Interviewer: The target is a YdhG-like domain-containing protein from Actinomycetota.

Target sequence: MRMDKQAAALRDVLAKIDEMPDHERAMAERIHVIVTENIPEVVPKLMYGMPAYALNGKVVCFFQAASKFKTRYSTFGFEEQATLDDGAMWPTSFALTEMTAEVADRITSLVRKAVS

Starting nanobody, numbered sequentially along the chain: QVQLVESGGGLVQAGGSLRLSCAASGFTFSIHHMAWFRRAPGKEREFVAAISGGGVHTFYTDSVKGRFTISRDHAKNTVSLQMNSLRPEDTAVYYCATDVDDDEYEYWGQGTRVTVSA

A model of the two together, with the target as the first chain:
Amino acid sequence: MRMDKQAAALRDVLAKIDEMPDHERAMAERIHVIVTENIPEVVPKLMYGMPAYALNGKVVCFFQAASKFKTRYSTFGFEEQATLDDGAMWPTSFALTEMTAEVADRITSLVRKAVS
Amino acid sequence: QVQLVESGGGLVQAGGSLRLSCAASGFTFSIHHMAWFRRAPGKEREFVAAISGGGVHTFYTDSVKGRFTISRDHAKNTVSLQMNSLRPEDTAVYYCATDVDDDEYEYWGQGTRVTVSA
């Protein structure tokens, strides 16, 4: 039962990504790979219609497409559980306009830190 | 026990505004998503807006983006929905909800009715 729900949730996430315009779809696909490869226990799911990635039942990070939400940039965000603490101030979300190799490397580092 | 009590509904003309409020108790308010859902007559319940436990992130369904604003007050354990530029299709019973048990939204209030006349 639980594995059937996780499989269905994954299918829903992938379908949502496939629906995105090409530019946003490319970013969402890359993020999906980064998160799932670096957090083996992560469970992809839709959160309010956007790709989100949960660990132990709580969302760690999510991708919000610009075209769906009528914003000038897409967002890669982290929820309360993400362990990104760095002194008295640290980022909780990022504006994304392009998935360059440098951006992908930076997201990889953040994703690894978020679950450490 | 989790308790959610909505208020602020009523009758308003199209283009008008209403502010909904939800008083929350019986759980750790500051770490859970709070959301508003609505059910129009003869329709299924649909997601409207949500706010993260820390208040940092907000989420909206497409049809209300730019018109509705969700906010939370940790001192009062309340979540609010400011509804501007209301349209007849916003007519519904609005429900406050929370995601307390690491699963989907399981706890709901009794709802507050919003009617938007043409």

Designer: Every structure and outcome here is computed, and none is confirmed by experiment.

Interviewer: What does D103→G do in the binder's CDR3?

Designer: D103 has no steady contact with the target. Predicted affinity increases, making this the working design. Glycine only grazes target M47 and Y48, but binder D102 gains hydrogen bonds to the backbone of target G57 and V59. Although some bonds elsewhere are lost, a more flexible loop may seat D102 better.

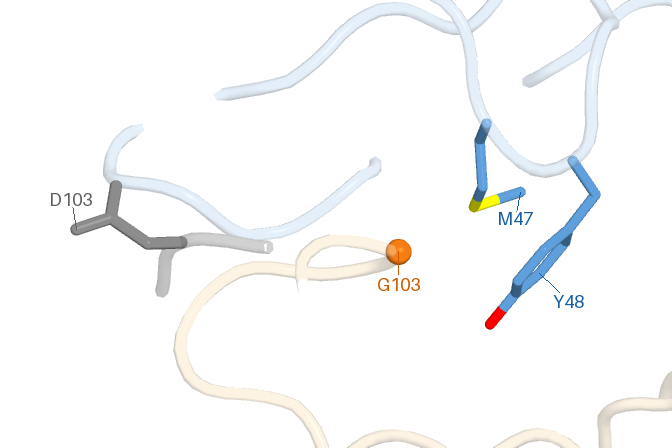
D103→G near target M47 and Y48, with the old side chain gray, the new residue orange and the target's residues blue. Dashes in these pictures mark polar contacts in a single prediction; a bond that most other predictions lack is treated as absent in the text.

Interviewer: What about F59→W with Y105→F?

Designer: F59 in CDR2 rests against target M47, Y48, M50 and F62, while Y105 in CDR3 touches and hydrogen-bonds to that same Y48. Predicted affinity is about the same, so neither edit is kept. Both new rings preserve the packing, which may matter more than the bond lost with the hydroxyl.

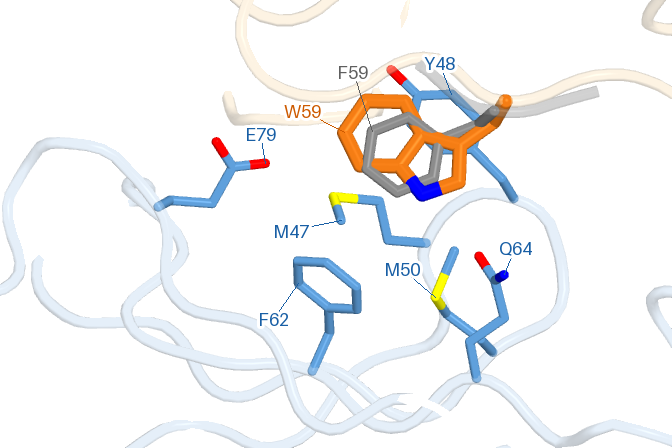
F59→W with target M47, Y48, M50 and F62.

Interviewer: And D102→S?

Designer: D102 forms a salt bridge with target K58, lies against K58 and V59, and makes backbone-mediated hydrogen bonds with K45, G57 and V59. With serine, predicted affinity is far lower. No reliable pose emerges, but a short, neutral side chain would give up the salt bridge, a plausible cause.

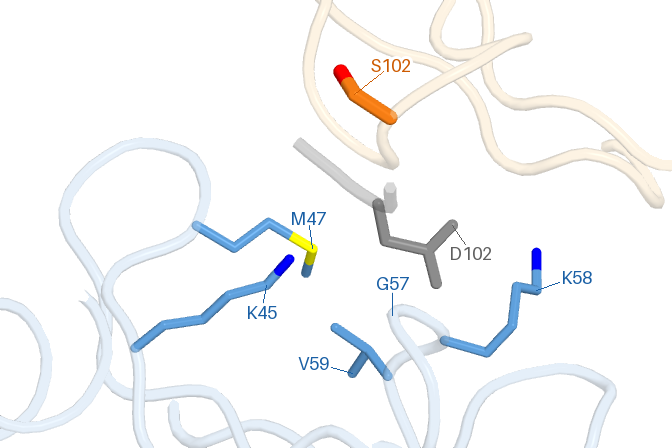
D102→S overlaid on the earlier pose, near target K45, G57, K58 and V59.

Interviewer: How does G54→L fare in CDR2?

Designer: G54 just brushes target E80. Predicted affinity decreases sharply. The mutant cannot be placed with confidence, and so slight an original contact does not explain the loss.

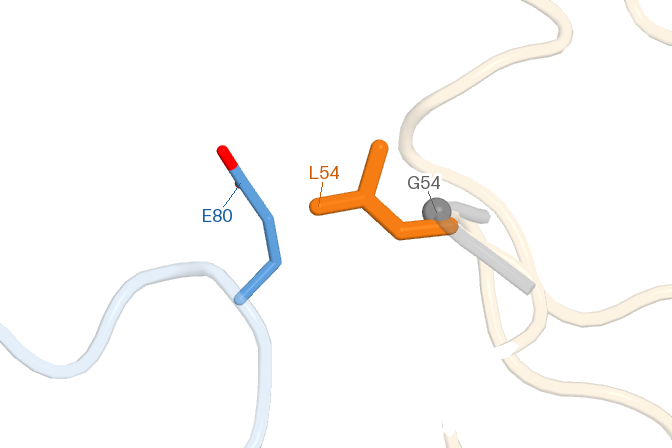
G54→L beside target E80.

Interviewer: Suppose H32→Y comes with D99→L.

Designer: Neither H32 in CDR1 nor D99 in CDR3 touches the target steadily in the working design. Predicted affinity is much lower, and the binding geometry is uncertain. These residues might support the shapes of the loops, but the contacts offer no answer.

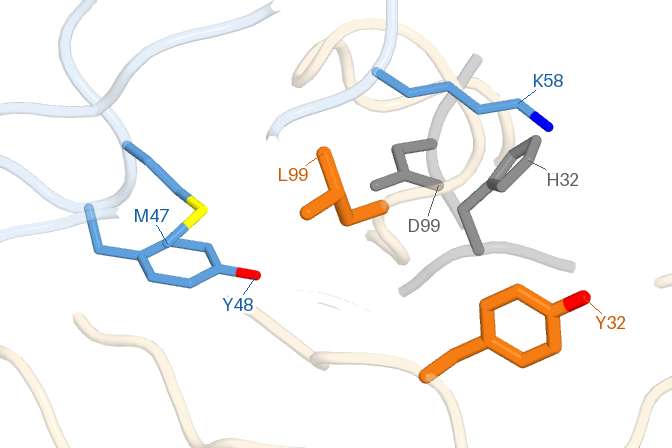
H32→Y and D99→L with target M47, Y48 and K58.

Interviewer: What happens with H33→K and D102→N?

Designer: H33 in CDR1 sits against target M47 and Y48, hydrogen-bonding to the latter, and D102 pairs with target K58. There is a large decrease in predicted affinity, with no dependable pose. Asparagine keeps roughly aspartate's shape without its charge, and lysine replaces a ring with a flexible, charged chain. Either could be responsible.

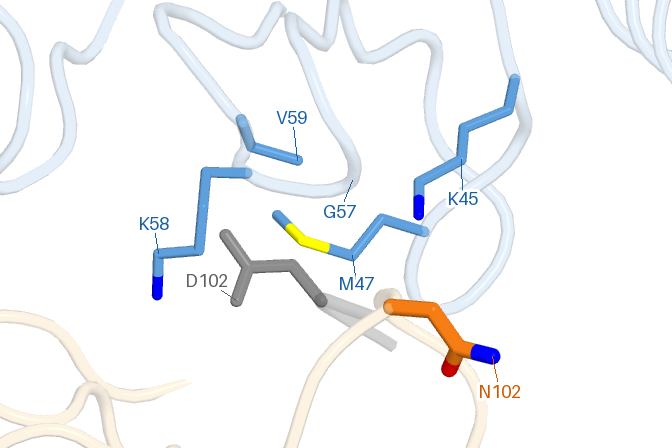
D102→N overlaid on the earlier pose, near target K45, G57, K58 and V59.

Interviewer: And F59→W together with D102→E?

Designer: F59 covers the hydrophobic patch around target M50, while D102 holds target G57 through V59. Predicted affinity decreases steeply, and the placement is unresolved. Since tryptophan is tolerated in the earlier pairing, suspicion falls on glutamate, which keeps the charge but may carry it too far out.

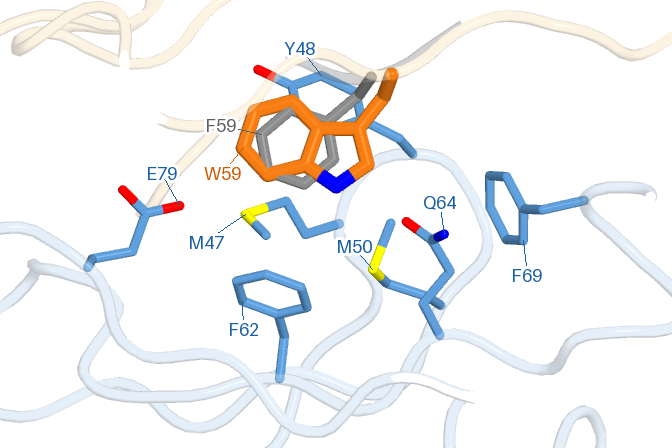
F59→W among target M47, Y48, M50, F62 and F69.

Interviewer: What of A50→D with D102→M?

Designer: A50 in CDR2 touches target Y48, and D102 supplies the charge opposite target K58. Predicted affinity is far lower. Without a trustworthy pose, I can only infer that an acid crowded against the tyrosine ring, the missing salt bridge, or both are costly.

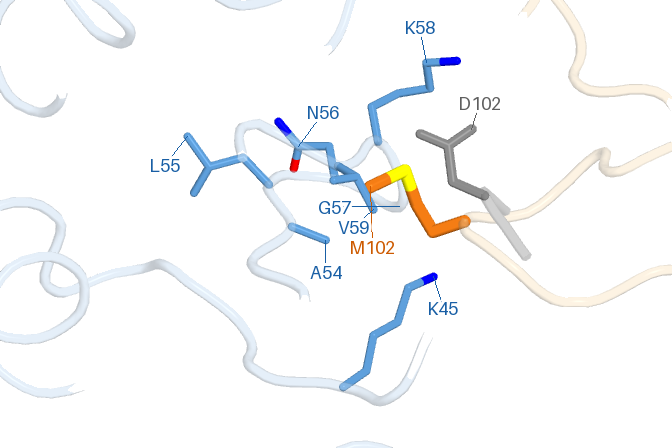
D102→M overlaid on the earlier pose, near target K45, G57, K58 and V59.

Interviewer: How about H57→N and D101→E?

Designer: H57 in CDR2 contacts target F62 and T92, bonding to the T92 backbone, and D101 in CDR3 leans on target G57. Predicted affinity is higher, so both edits enter the working design. N57 still touches target F62 and now hydrogen-bonds to E79 and the F78 backbone, while E101 stays against target G57. Binder S52 and G55 also gain bonds to target E80. The smaller amide may let CDR2 settle closer, though neither edit is isolated.

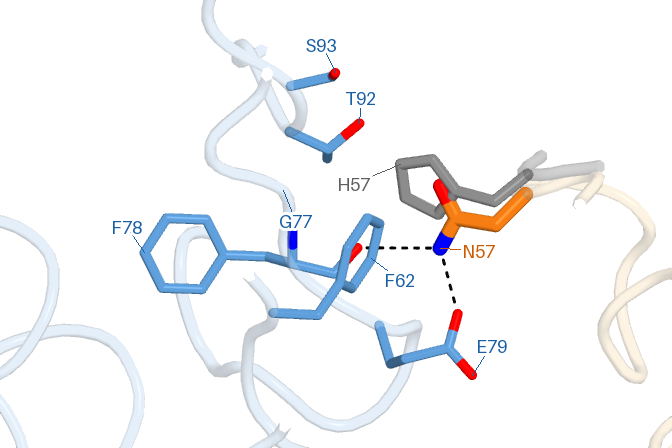
H57→N with target F62, F78, E79 and T92.

Interviewer: What do G103→D and Y105→F do together?

Designer: G103 skims target M47 and Y48, and Y105 lends its ring and hydroxyl to target Y48. Predicted affinity decreases. D103 gains a salt bridge to target K45, but F105 cannot make the hydrogen bond, and binder E101 leaves target G57. Glycine's flexibility may be worth more than the added charge pair.

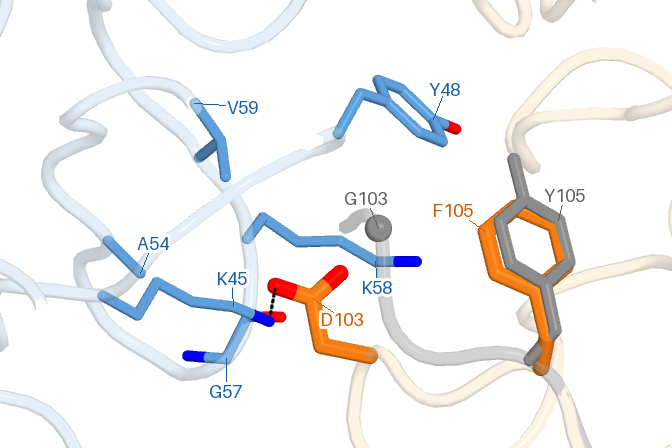
G103→D and Y105→F near target K45 and Y48, with the old binder overlaid on the new pose.

Interviewer: And F59→N with G103→H?

Designer: F59 spans target M47, Y48, M50 and F62, a patch that G103 scarcely reaches. This mutant has much lower predicted affinity and no convincing pose. Asparagine probably covers a nonpolar surface poorly, and histidine may restrict the CDR3 backbone.

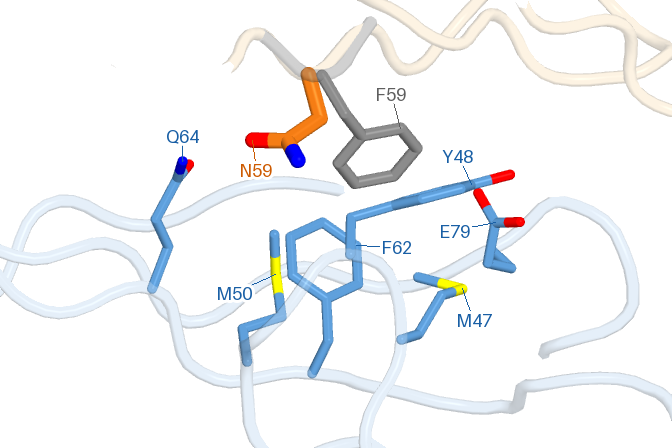
F59→N overlaid on the earlier pose, near target M47, Y48, M50 and F62.

Interviewer: What about I31→S with G54→L?

Designer: Both old residues hydrogen-bond through their backbones, I31 in CDR1 to target K58 and G54 to target E80. Predicted affinity increases, and the pair joins the working design. Those bonds persist, L54 adds packing against target E80, and binder G53 gains a backbone bond to it. Leucine's earlier failure suggests that context matters: CDR2 may now be positioned to accommodate it, or S31 may help.

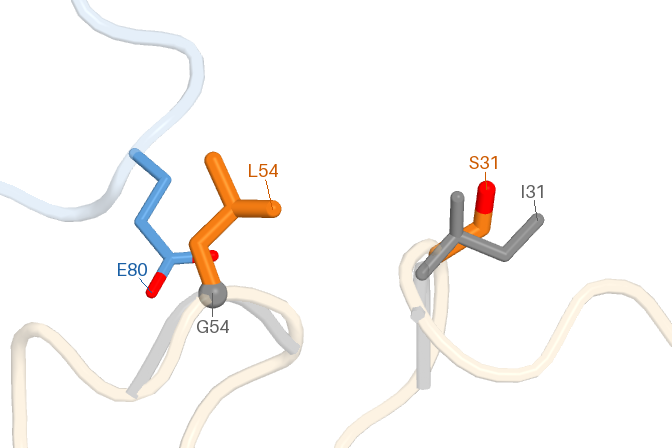
I31→S and G54→L, shown with target E80.

Interviewer: How do N57→F and E101→S fare?

Designer: N57 touches target F62 and bonds to the F78 backbone. E101 rests on target G57 and now forms a salt bridge with target K5. Predicted affinity decreases greatly. F57 lies against target F62, G77, F78 and S93, and S101 bonds to target K45 and G57. However, the F78 bond, the salt bridge and several CDR2 bonds to target E80 disappear, which likely outweighs the gains.

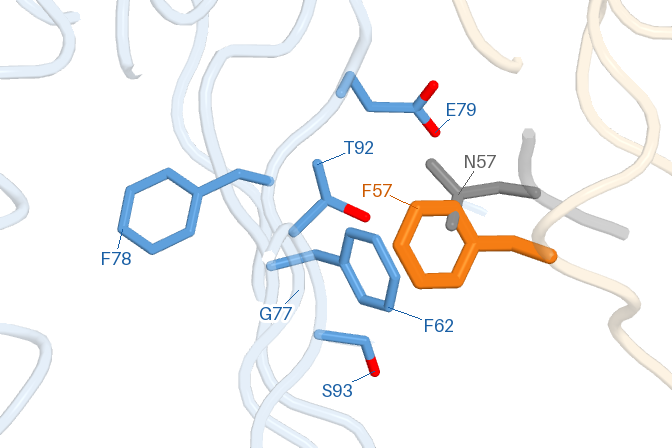
N57→F with target F62, G77, F78 and S93.

Interviewer: And N57→S with G103→E?

Designer: N57 reaches target F62 and the F78 backbone, while G103 lightly touches target M47 and Y48. Predicted affinity is far lower, with no clear arrangement of the complex. Serine may be too short to make the bond, and glutamate may cost the loop its flexibility.

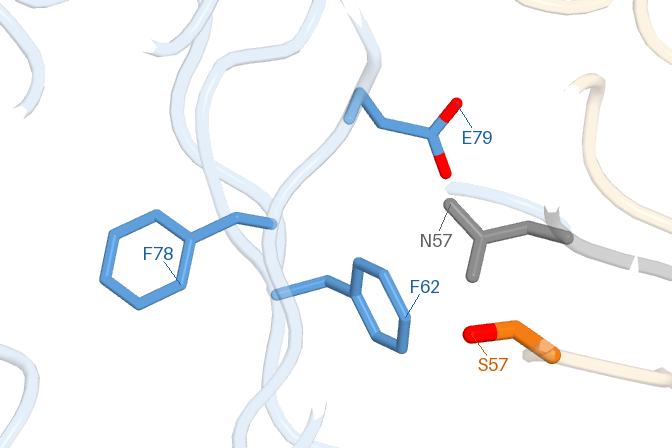
N57→S near target F62, F78 and E79.

Interviewer: What does Y105→F do alone?

Designer: Y105 both touches and hydrogen-bonds to target Y48. Predicted affinity is essentially unchanged, and the working design keeps tyrosine. F105 retains the ring contact, so the hydroxyl appears dispensable.

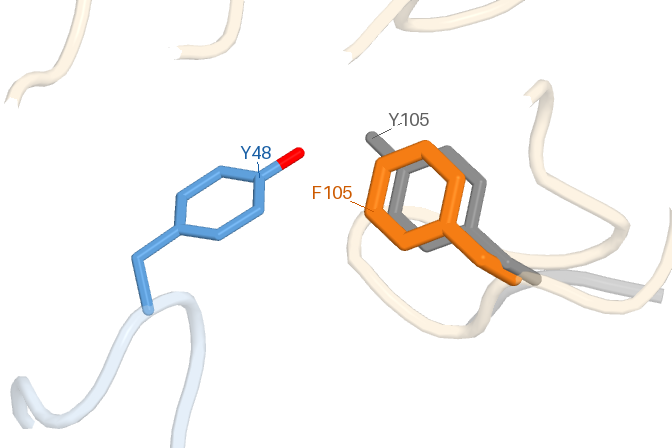
Y105→F beside target Y48.

Interviewer: And F59→L with Y105→L?

Designer: Both rings meet target Y48, and F59 also covers target M47, M50 and F62. The decrease in predicted affinity is large, and no pose is credible. Leucine is still hydrophobic, so at least one of these positions probably needs a broad, flat ring.

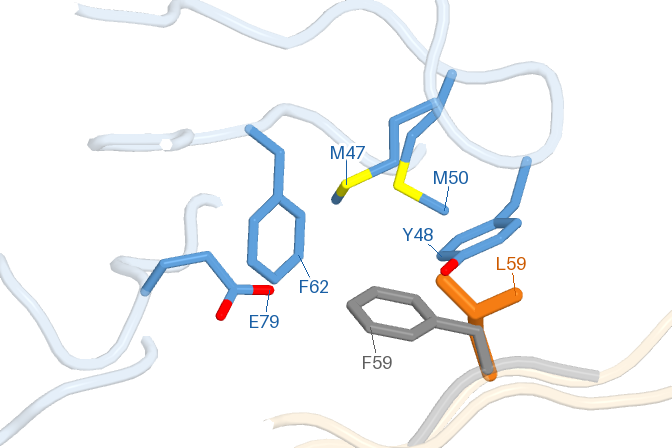
F59→L overlaid on the earlier pose, near target M47, Y48, M50 and F62.

Interviewer: What happens with G53→R and L54→A?

Designer: Both backbones bond to target E80, and L54 also leans against it. Predicted affinity is lower. R53 bonds to target Q81 instead, and A54 keeps the E80 contacts. Binder G55 and V56 lose their bonds to target E80, and S31 its bond to target K58, suggesting that the loops shift.

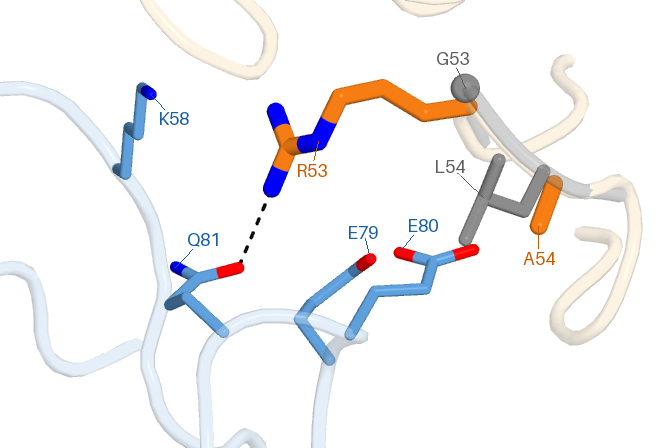
G53→R and L54→A with target K58, E79, E80 and Q81.

Interviewer: How about H33→F with D102→I?

Designer: H33 contacts target M47 and Y48 and hydrogen-bonds to Y48 and E79. D102 grips target G57 through V59, although it sits near the like-charged target E79. Predicted affinity decreases sharply, and the binder adopts a different pose. F33 spreads over target M47, Y48, M50, F62 and E79, while I102 moves to target Q6, V43 and K45. Losing the aspartate anchor may drive the move, though F33 could contribute.

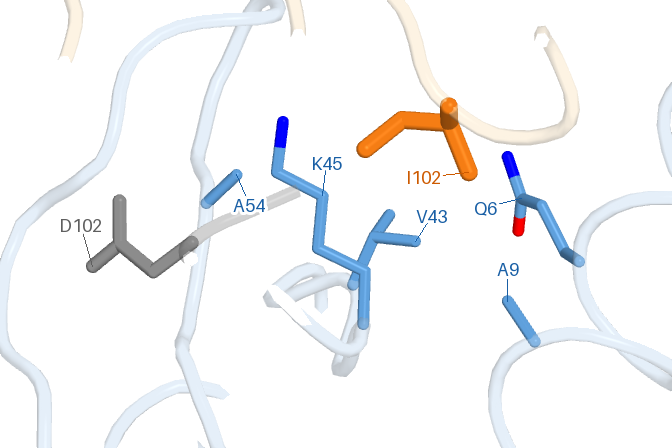
D102→I near target Q6, V43 and K45, with the old binder overlaid on the new pose.

Interviewer: Which design comes out best overall?

Designer: The one carrying I31→S, G54→L, H57→N, D101→E and D103→G. Its predicted affinity is far higher than that of the start, and its interface is confidently modelled.

Final sequence: QVQLVESGGGLVQAGGSLRLSCAASGFTFSSHHMAWFRRAPGKEREFVAAISGLGVNTFYTDSVKGRFTISRDHAKNTVSLQMNSLRPEDTAVYYCATDVEDGEYEYWGQGTRVTVSA

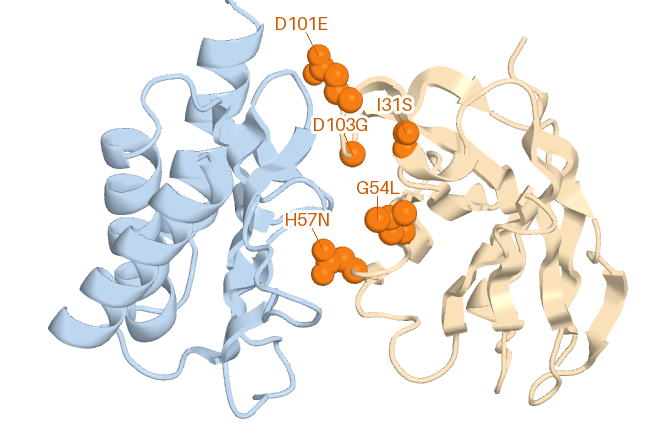
The final complex, with the target pale blue, the binder pale orange and the side chains that differ from the start as orange spheres.

Interviewer: What does this target want from a binder?

Designer: The predictions favor aromatic rings at binder positions 59 and 105, meeting the hydrophobic patch around target Y48 alongside binder H33, F47 and A50. In CDR3, they favor aspartate at 102 against target K58 and the adjoining backbone, with glycine at 103. Binder E101 and E104 offer acids to target K5, and E104 also reaches target K45. In CDR2, they favor a small amide at 57 and a loop that bonds to target E80, largely through its backbone. Leucine at 54 is favored only in the company of the other retained edits.

They argue against replacing binder D102, trading the rings for smaller side chains, or adding bulk at 53, 57 or 103, although much of that evidence comes from paired edits. Extra contacts seem a poor bargain when they displace the existing hydrogen bonds.